Substitutions in a minibinder against a Chloroflexota helix-turn-helix domain-containing protein

Target sequence: MGPAEVAKYLGVTERTIYQWAQQKKIPAFKVGSVWRFRRSEVDRWLESSRSGPSSSEVEPLTPYIEPSRSKWRLRKDEEEADKAMQEACRAYILTTLQAVDREVFVIEQFEDRFGSDVVEEVITQLRKEKQVTESEHEGLNGEKVKVISKRS

Starting binder sequence: QSLEDLVKEYLRRFTKGIKALLKADNEDEFDEATDKMQKYFFIFVEAIDDDDDDDDDDDDDDDDDYLEMLIHFYDFYLEIAELLKNNIERKQSQ

The two are predicted to dock like this:
Amino acid sequence: MGPAEVAKYLGVTERTIYQWAQQKKIPAFKVGSVWRFRRSEVDRWLESSRSGPSSSEVEPLTPYIEPSRSKWRLRKDEEEADKAMQEACRAYILTTLQAVDREVFVIEQFEDRFGSDVVEEVITQLRKEKQVTESEHEGLNGEKVKVISKRS
Amino acid sequence: QSLEDLVKEYLRRFTKGIKALLKADNEDEFDEATDKMQKYFFIFVEAIDDDDDDDDDDDDDDDDDYLEMLIHFYDFYLEIAELLKNNIERKQSQ
């Protein structure tokens, strides 16, 4: 949604929407040179503001994220972008291992989000730090699947 | 000043934001980290948009690529923050 669409949806002016975005009162981001608003994030923001909802479980949102990391091959910024991507991947893996009540995770799941090169590097670092163990498990079709687990 | 310099600074702030998020031990520290990262995101997105004058001759594709990068990293940040918040709430309830 653009600022005009969000303003119409919420019944306020576009100027109000820009002010709220700058004051961090409404979730917003840009695509190209245009401000964008995720309908789901705006709706969640409205729900939390409107009636002080009880702490009932929020549906786990599976945000649609395009696996398109490869198009960010900036010549002069490649080192900084690579560092940031590795930090994001590292944080995602560590947080997933801590937050999800599961002992073993398929490495391919992370590769779909971050790319195999980034995930291999991060897992190598985590193994070197003795935070994870890499192993192979047999899948349903008898194929070998690479997995990681938290090292105890 | 340059668009590349802005993006490099954002990426450095993103990295620090991720580390602060991982260090958060309670709701106050978590909220402080997420509020700070959100402020940086909007500040840098506005800075990129202001640097993209209406009278651009060519190479607008580079500006769009940088903006997509900022948005993509911020989406990762929000996803990680959501996972971590759930973990903090589970620990406090036990």
């Amino acid at each position: 949604m653009g600022p005009a669409e969000v303003a119409k949806y919420l019944g306020v002016t576009e100027r109000t929407i820009y002010q709220w975005a700058q004051q961090k009162k409404i979730p917003a981001f840009k695509v190209g040179s245009v401000w964008r608003f995720r309908r789901s994030e705006v709706d969640r923001w409205l729900e939390s503001s409107r009636s002080g909802p009880s702490s009932s479980e929020v549906e786990p949102l599976t945000p649609y994220i395009e696996p398109s990391r490869s198009k960010w091959r900036l010549r002069k910024d490649e080192e900084e972008a690579d560092k940031a991507m590795q930090e994001a991947c590292r944080a995602y893996i560590l947080t997933t291992l801590q937050a999800v009540d599961r002992e073993v995770f398929v490495i391919e799941q992370f590769e779909d989000r971050f790319g195999s090169d980034v995930v291999e590097e991060v897992i190598t670092q985590l193994r070197k730090e003795k935070q994870v163990t890499e192993s192979e498990h047999e899948g349903l079709n008898g194929e070998k699947v690479k997995v990681i687990s938290k090292r105890s | 000043q340059s668009l590349e310099d802005l993006v490099k600074e954002y990426l450095r702030r993103f990295t620090k934001g991720i580390k602060a998020l991982l260090k958060a031990d309670n709701e106050d520290e978590f909220d402080e980290a997420t509020d700070k990262m959100q402020k940086y995101f909007f500040i840098f997105v506005e800075a990129i948009d202001d640097d993209d004058d209406d009278d651009d001759d060519d190479d607008d594709d580079d500006d769009d690529d940088y903006l997509e990068m900022l948005i993509h990293f911020y989406d990762f940040y929000l996803e990680i923050a959501e996972l971590l918040k759930n973990n903090i709430e589970r620990k406090q309830s036990q």

All structures and binding effects described here were predicted by computation, and none was measured.

1. F14P replaced a phenylalanine in binder helix 1 that rested against target A84 and A88. The mutant scored far below the starting design, and no reliable complex could be modelled. Proline probably distorted the helix while also removing a ring suited to covering these small alanines.

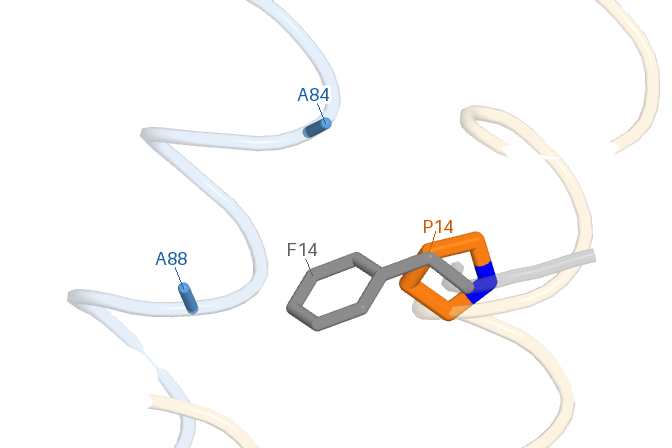
F14P laid onto the earlier pose near target A84 and A88, with the old side chain gray, the new one orange and target residues blue. Each close-up shows one of several predicted models, with close polar atoms joined by dashes; some don't hold up in repeat predictions, and the text doesn't count them.

2. D75N neutralized a helix 3 aspartate that had no persistent contact with the target. Predicted affinity was essentially unchanged. The binder shifted, but the asparagine found no steady partner either, suggesting that this charge mattered little.

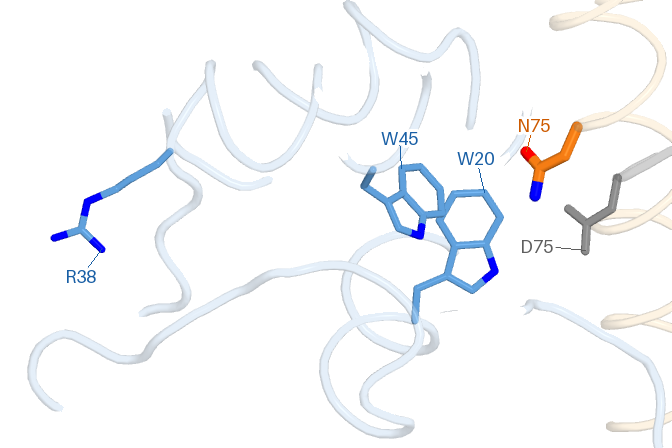
D75N, shown with target W20, R38 and W45.

3. V45E put a charge in helix 2, where the valine had made no lasting target contact. The mutant scored level with the starting design. The glutamate also remained unengaged. As the pose moved, binder E4 and Y66 lost their interactions with target D77, and binder F76 left target A88, at no evident net cost.

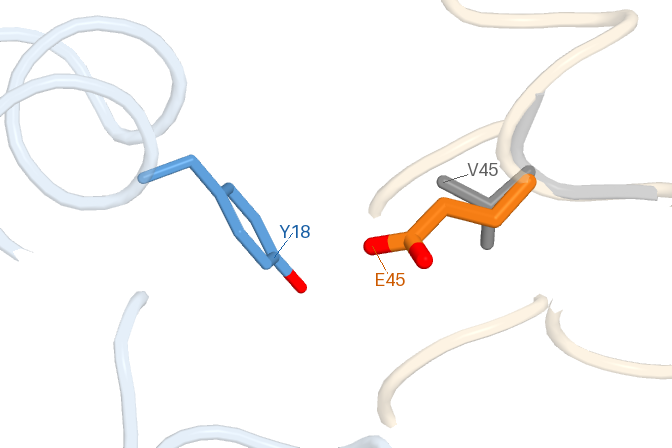
V45E near target Y18, with the old binder laid onto the new pose.

4. K39R+F41M+R90K combined substitutions at two unengaged helix 2 positions with one in helix 3, where R90 hydrogen-bonded to the backbone of target A99. Predicted affinity stayed about the same. The helix 2 positions still had no steady partners, K90 only grazed A99, and the salt bridge from binder E68 to target K71 disappeared. Neither polar link seemed indispensable in this setting.

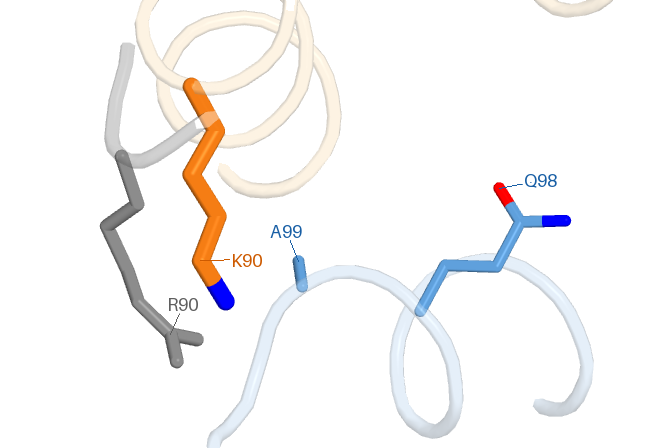
R90K beside target Q98 and A99.

5. L11K+E68F+I71L altered a helix 1 leucine lying against target E80, A81 and A84, the helix 3 glutamate paired with target K71, and an isoleucine without a regular partner. This mutant scored below the starting design and yielded no dependable pose. Placing a charge against the alanines may have been costly, but the three substitutions were not tested separately.

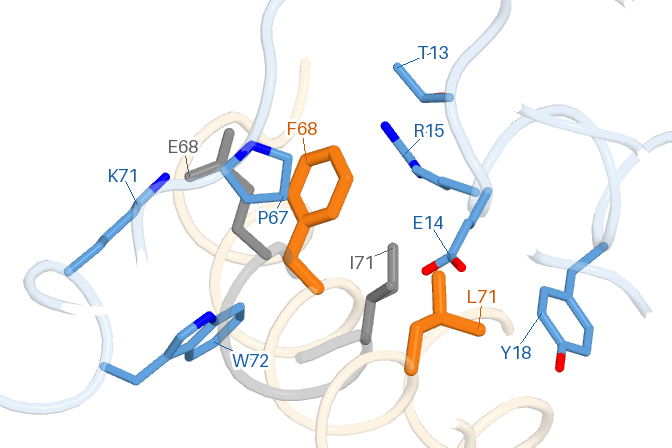
I71L and E68F, shown with target T13, E14, R15, Y18, P67, K71 and W72.

6. N87H exchanged an asparagine late in helix 3 that touched target A99. Predicted affinity increased, and the mutant became the current lead. The histidine lay against both Q98 and A99 and hydrogen-bonded to the Q98 backbone, so a larger ring with polar atoms apparently suited the end of this target helix. In the shifted pose, binder R12 gained a salt bridge to target E80, while binder E68 lost its bridge to target K71.

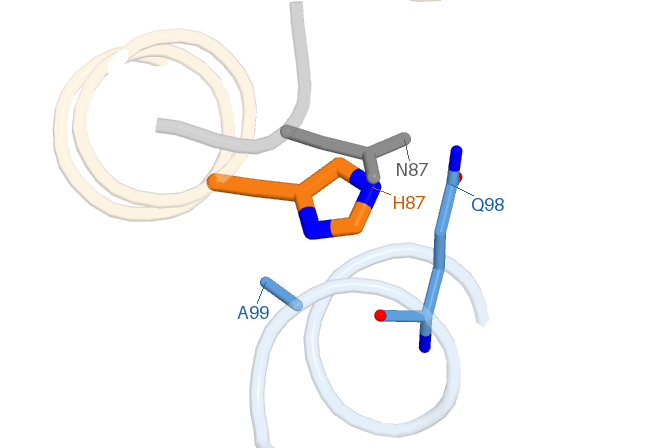
N87H beside target Q98 and A99.

7. F14M put a flexible hydrophobic chain in place of the ring covering target A84 and A88. Predicted affinity decreased sharply relative to the current lead, and the binder could not be placed with confidence. Methionine fits helices well, so this result and F14P together suggested that the broad, rigid ring itself mattered.

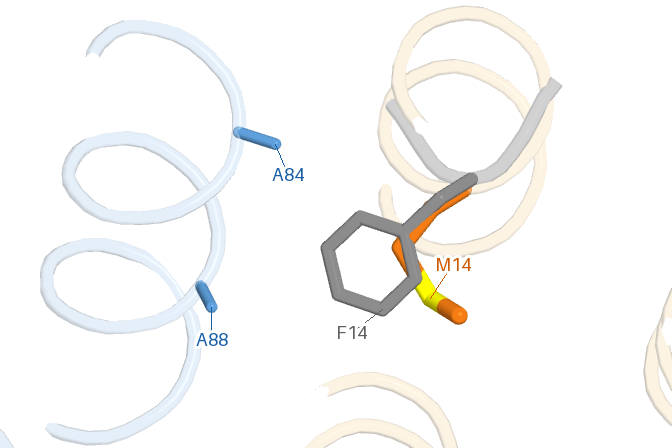
F14M laid onto the earlier pose, near target A84 and A88.

8. F42D replaced a helix 2 phenylalanine that had touched target W35 in the starting design but had no steady contact in the current lead. The two designs scored about equally. The pose moved and the aspartate stayed unengaged, consistent with helix 2 contributing little to recognition.

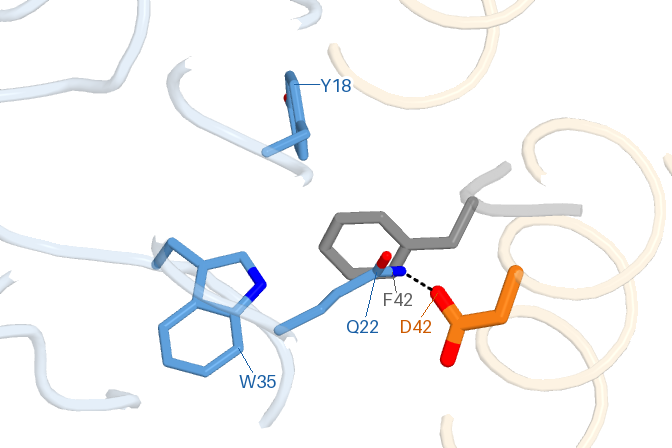
F42D, shown with target Y18, Q22 and W35.

9. F73S removed a helix 3 ring seated against target A84 and M85. The mutant fell far below the current lead, with no trustworthy model of the complex. A small, polar serine presumably left this hydrophobic patch uncovered.

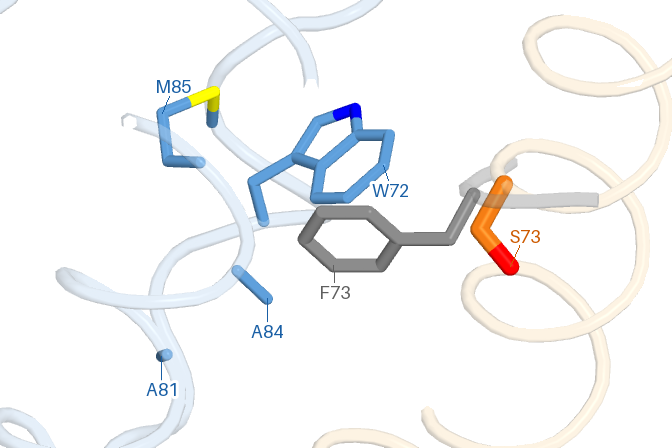
F73S among target W72, A81, A84 and M85.

10. T15R lengthened a helix 1 residue that had touched target E87. The mutant scored above the current lead and replaced it. The arginine stretched along target K83, A84 and E87 and formed a salt bridge with E87, which probably outweighed the nearby positive charge of K83. The accompanying shift also brought binder E4 against target K76 and paired binder D65 with target R75.

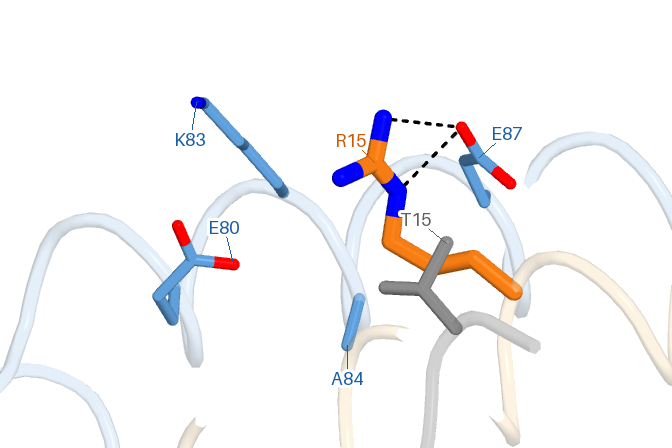
T15R with target E80, K83, A84 and E87.

11. E79R reversed the charge of a helix 3 glutamate that formed a salt bridge with target R113. Predicted affinity decreased. The new arginine still lay against R113, so an attraction had become a pairing of like charges, the likely source of the loss.

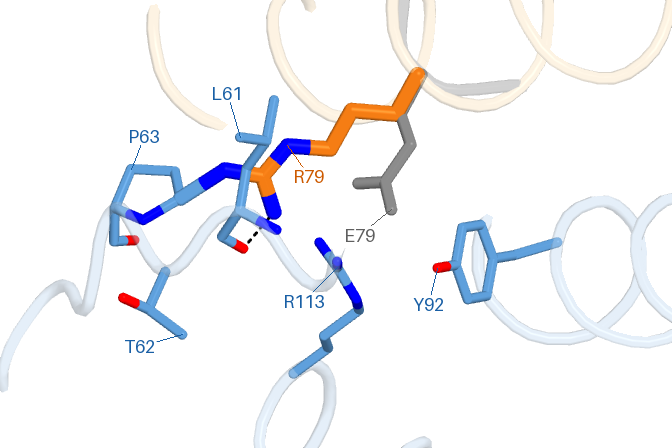
E79R with target L61, T62, P63, Y92 and R113, the old binder laid onto the new pose.

12. N86M replaced a helix 3 asparagine that lacked a stable target contact. With an increase in predicted affinity, this mutant took over as the current lead. The pose shifted, but the methionine only brushed target A99, and the contacts did not explain the gain.

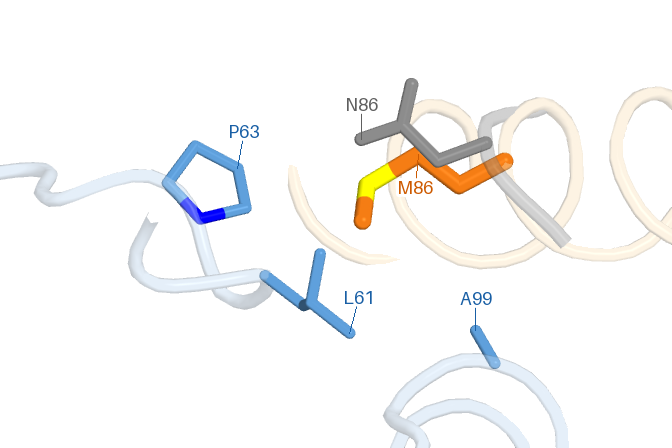
N86M, shown with target L61, P63 and A99.

13. H72M+M86A+H87N changed three helix 3 residues: H72 lay against target W72, M86 skimmed target A99, and H87 touched Q98 and A99 while bonding to the Q98 backbone. The combination scored below the current lead. Binder M72 contacted target M85 instead of W72, A86 had no steady partner, and N87 bonded to the A99 backbone instead. Binder F42 also met target Y18. Giving up the earlier gains at positions 86 and 87 plausibly contributed, although no single substitution could be blamed.

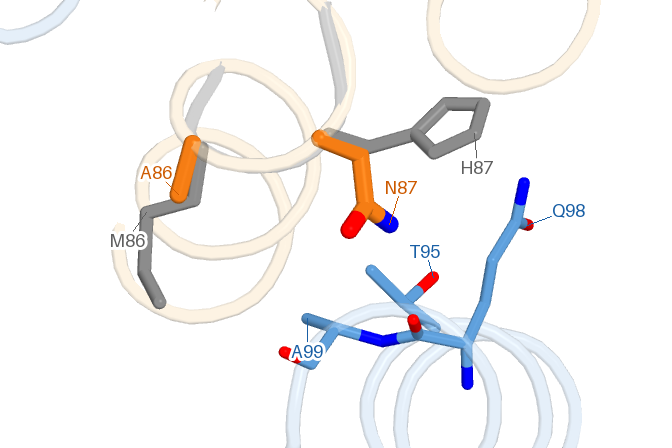
H87N and M86A near target T95, Q98 and A99, with the old binder laid onto the new pose.

14. R15N shortened the arginine that by then formed salt bridges with both target E80 and E87 and ran alongside K83 and A84. A large decrease in predicted affinity followed. The asparagine touched only A84. Like the original threonine, it was short and neutral, which suggested that this site rewarded reach and positive charge.

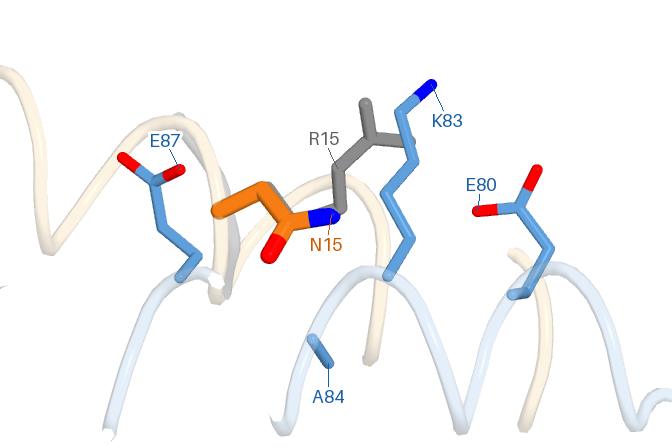
R15N with target E80, K83, A84 and E87, the old binder laid onto the new pose.

15. L22F enlarged a helix 1 leucine in contact with target A91. The mutant scored far below the current lead. The ring nevertheless reached both A91 and T95, and binder L84 also settled against T95. These added contacts did not account for the loss, though the bulkier ring may have pushed the binder into a less favorable pose.

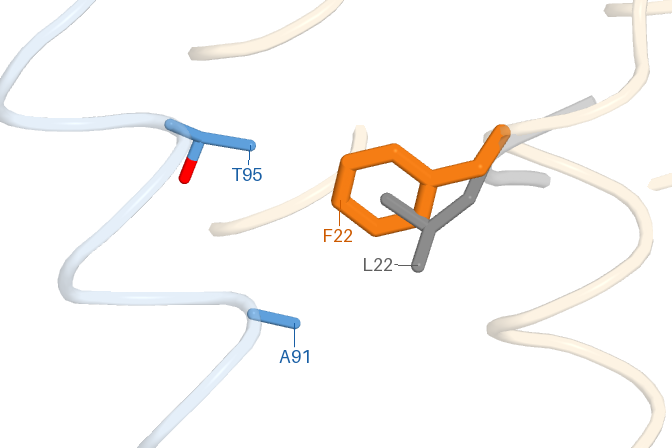
L22F near target A91 and T95, with the old binder laid onto the new pose.

16. D75N+F76I+L84V altered three helix 3 positions. F76 had covered target M85, A88 and F114, while D75 and L84 had only fleeting contact with target I65 and Q98, respectively. Predicted affinity increased, making this mutant the current lead. I76 kept M85 and F114 and exchanged A88 for R113, while N75 grazed R113 and V84 grazed T95. Binder H87 now bonded to the side chain of target Q98 instead of its backbone, and binder K8 left target D77. Smaller hydrophobic residues may have let the helix seat better. D75N alone had been neutral in the starting design, but the individual contributions here remained unresolved.

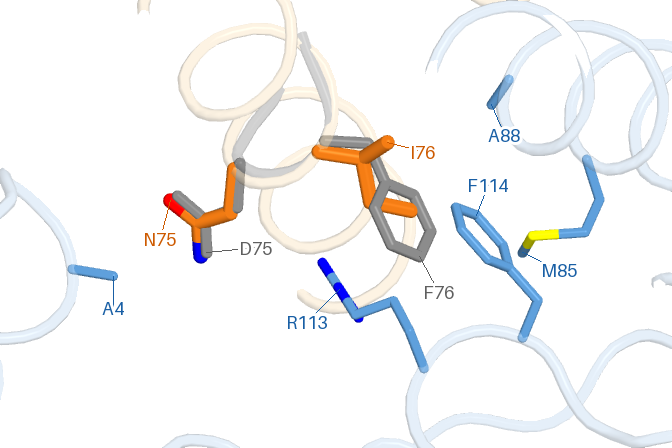
F76I and D75N with target A4, M85, A88, R113 and F114, the old binder laid onto the new pose.

17. R90K, this time alone, replaced the arginine bonded to the backbone of target A99. The mutant scored on a par with the current lead and was not carried forward. The lysine kept the hydrogen bond and added a salt bridge to target D101, while binder Y66 met target L74. The extra charge pair may have been too exposed to water to add much.

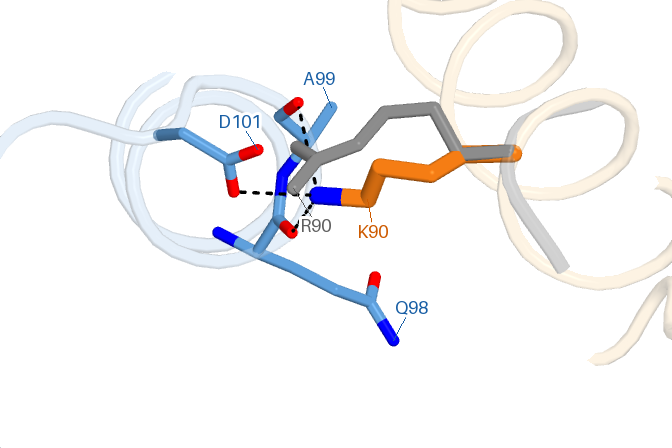
R90K with target Q98, A99 and D101, the old binder laid onto the new pose.

The best design was mutant 16, carrying T15R+D75N+F76I+L84V+N86M+N87H. It scored far above the starting design, and its interface was predicted with confidence.

Final binder sequence: QSLEDLVKEYLRRFRKGIKALLKADNEDEFDEATDKMQKYFFIFVEAIDDDDDDDDDDDDDDDDDYLEMLIHFYNIYLEIAELVKMHIERKQSQ

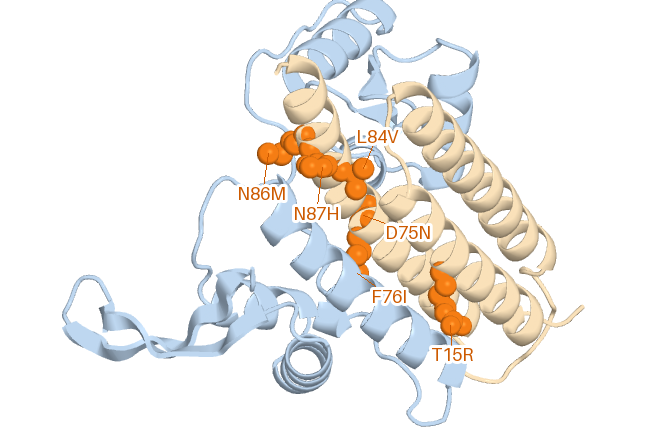
The final complex, with the target pale blue, the binder pale orange and side chains that differ from the start as orange spheres.

Against this target, the predictions favored hydrophobic side chains from binder helices 1 and 3 covering the alanine-rich face formed by target A81, A84, M85, A88 and A91. Binder F14 and F73 appeared to need their aromatic rings, whereas position 22 did better with leucine than with phenylalanine. Binder L11, I76, I80 and L83 completed this surface, which extended to target Y92 and F114. Binder M69 and H72 lay against target W72.

Around that core, the predictions favored a long, positive side chain at binder position 15 for target E80 and E87, an acid at position 79 for target R113, and histidine at position 87 for target Q98 and A99. Methionine was preferred at position 86 for unclear reasons, either arginine or lysine served at position 90, and the tested helix 2 substitutions made little difference. The changes to avoid were removing the ring at position 14 or 73, adding bulk at 22, placing a short neutral residue at 15, and setting a positive charge opposite target R113.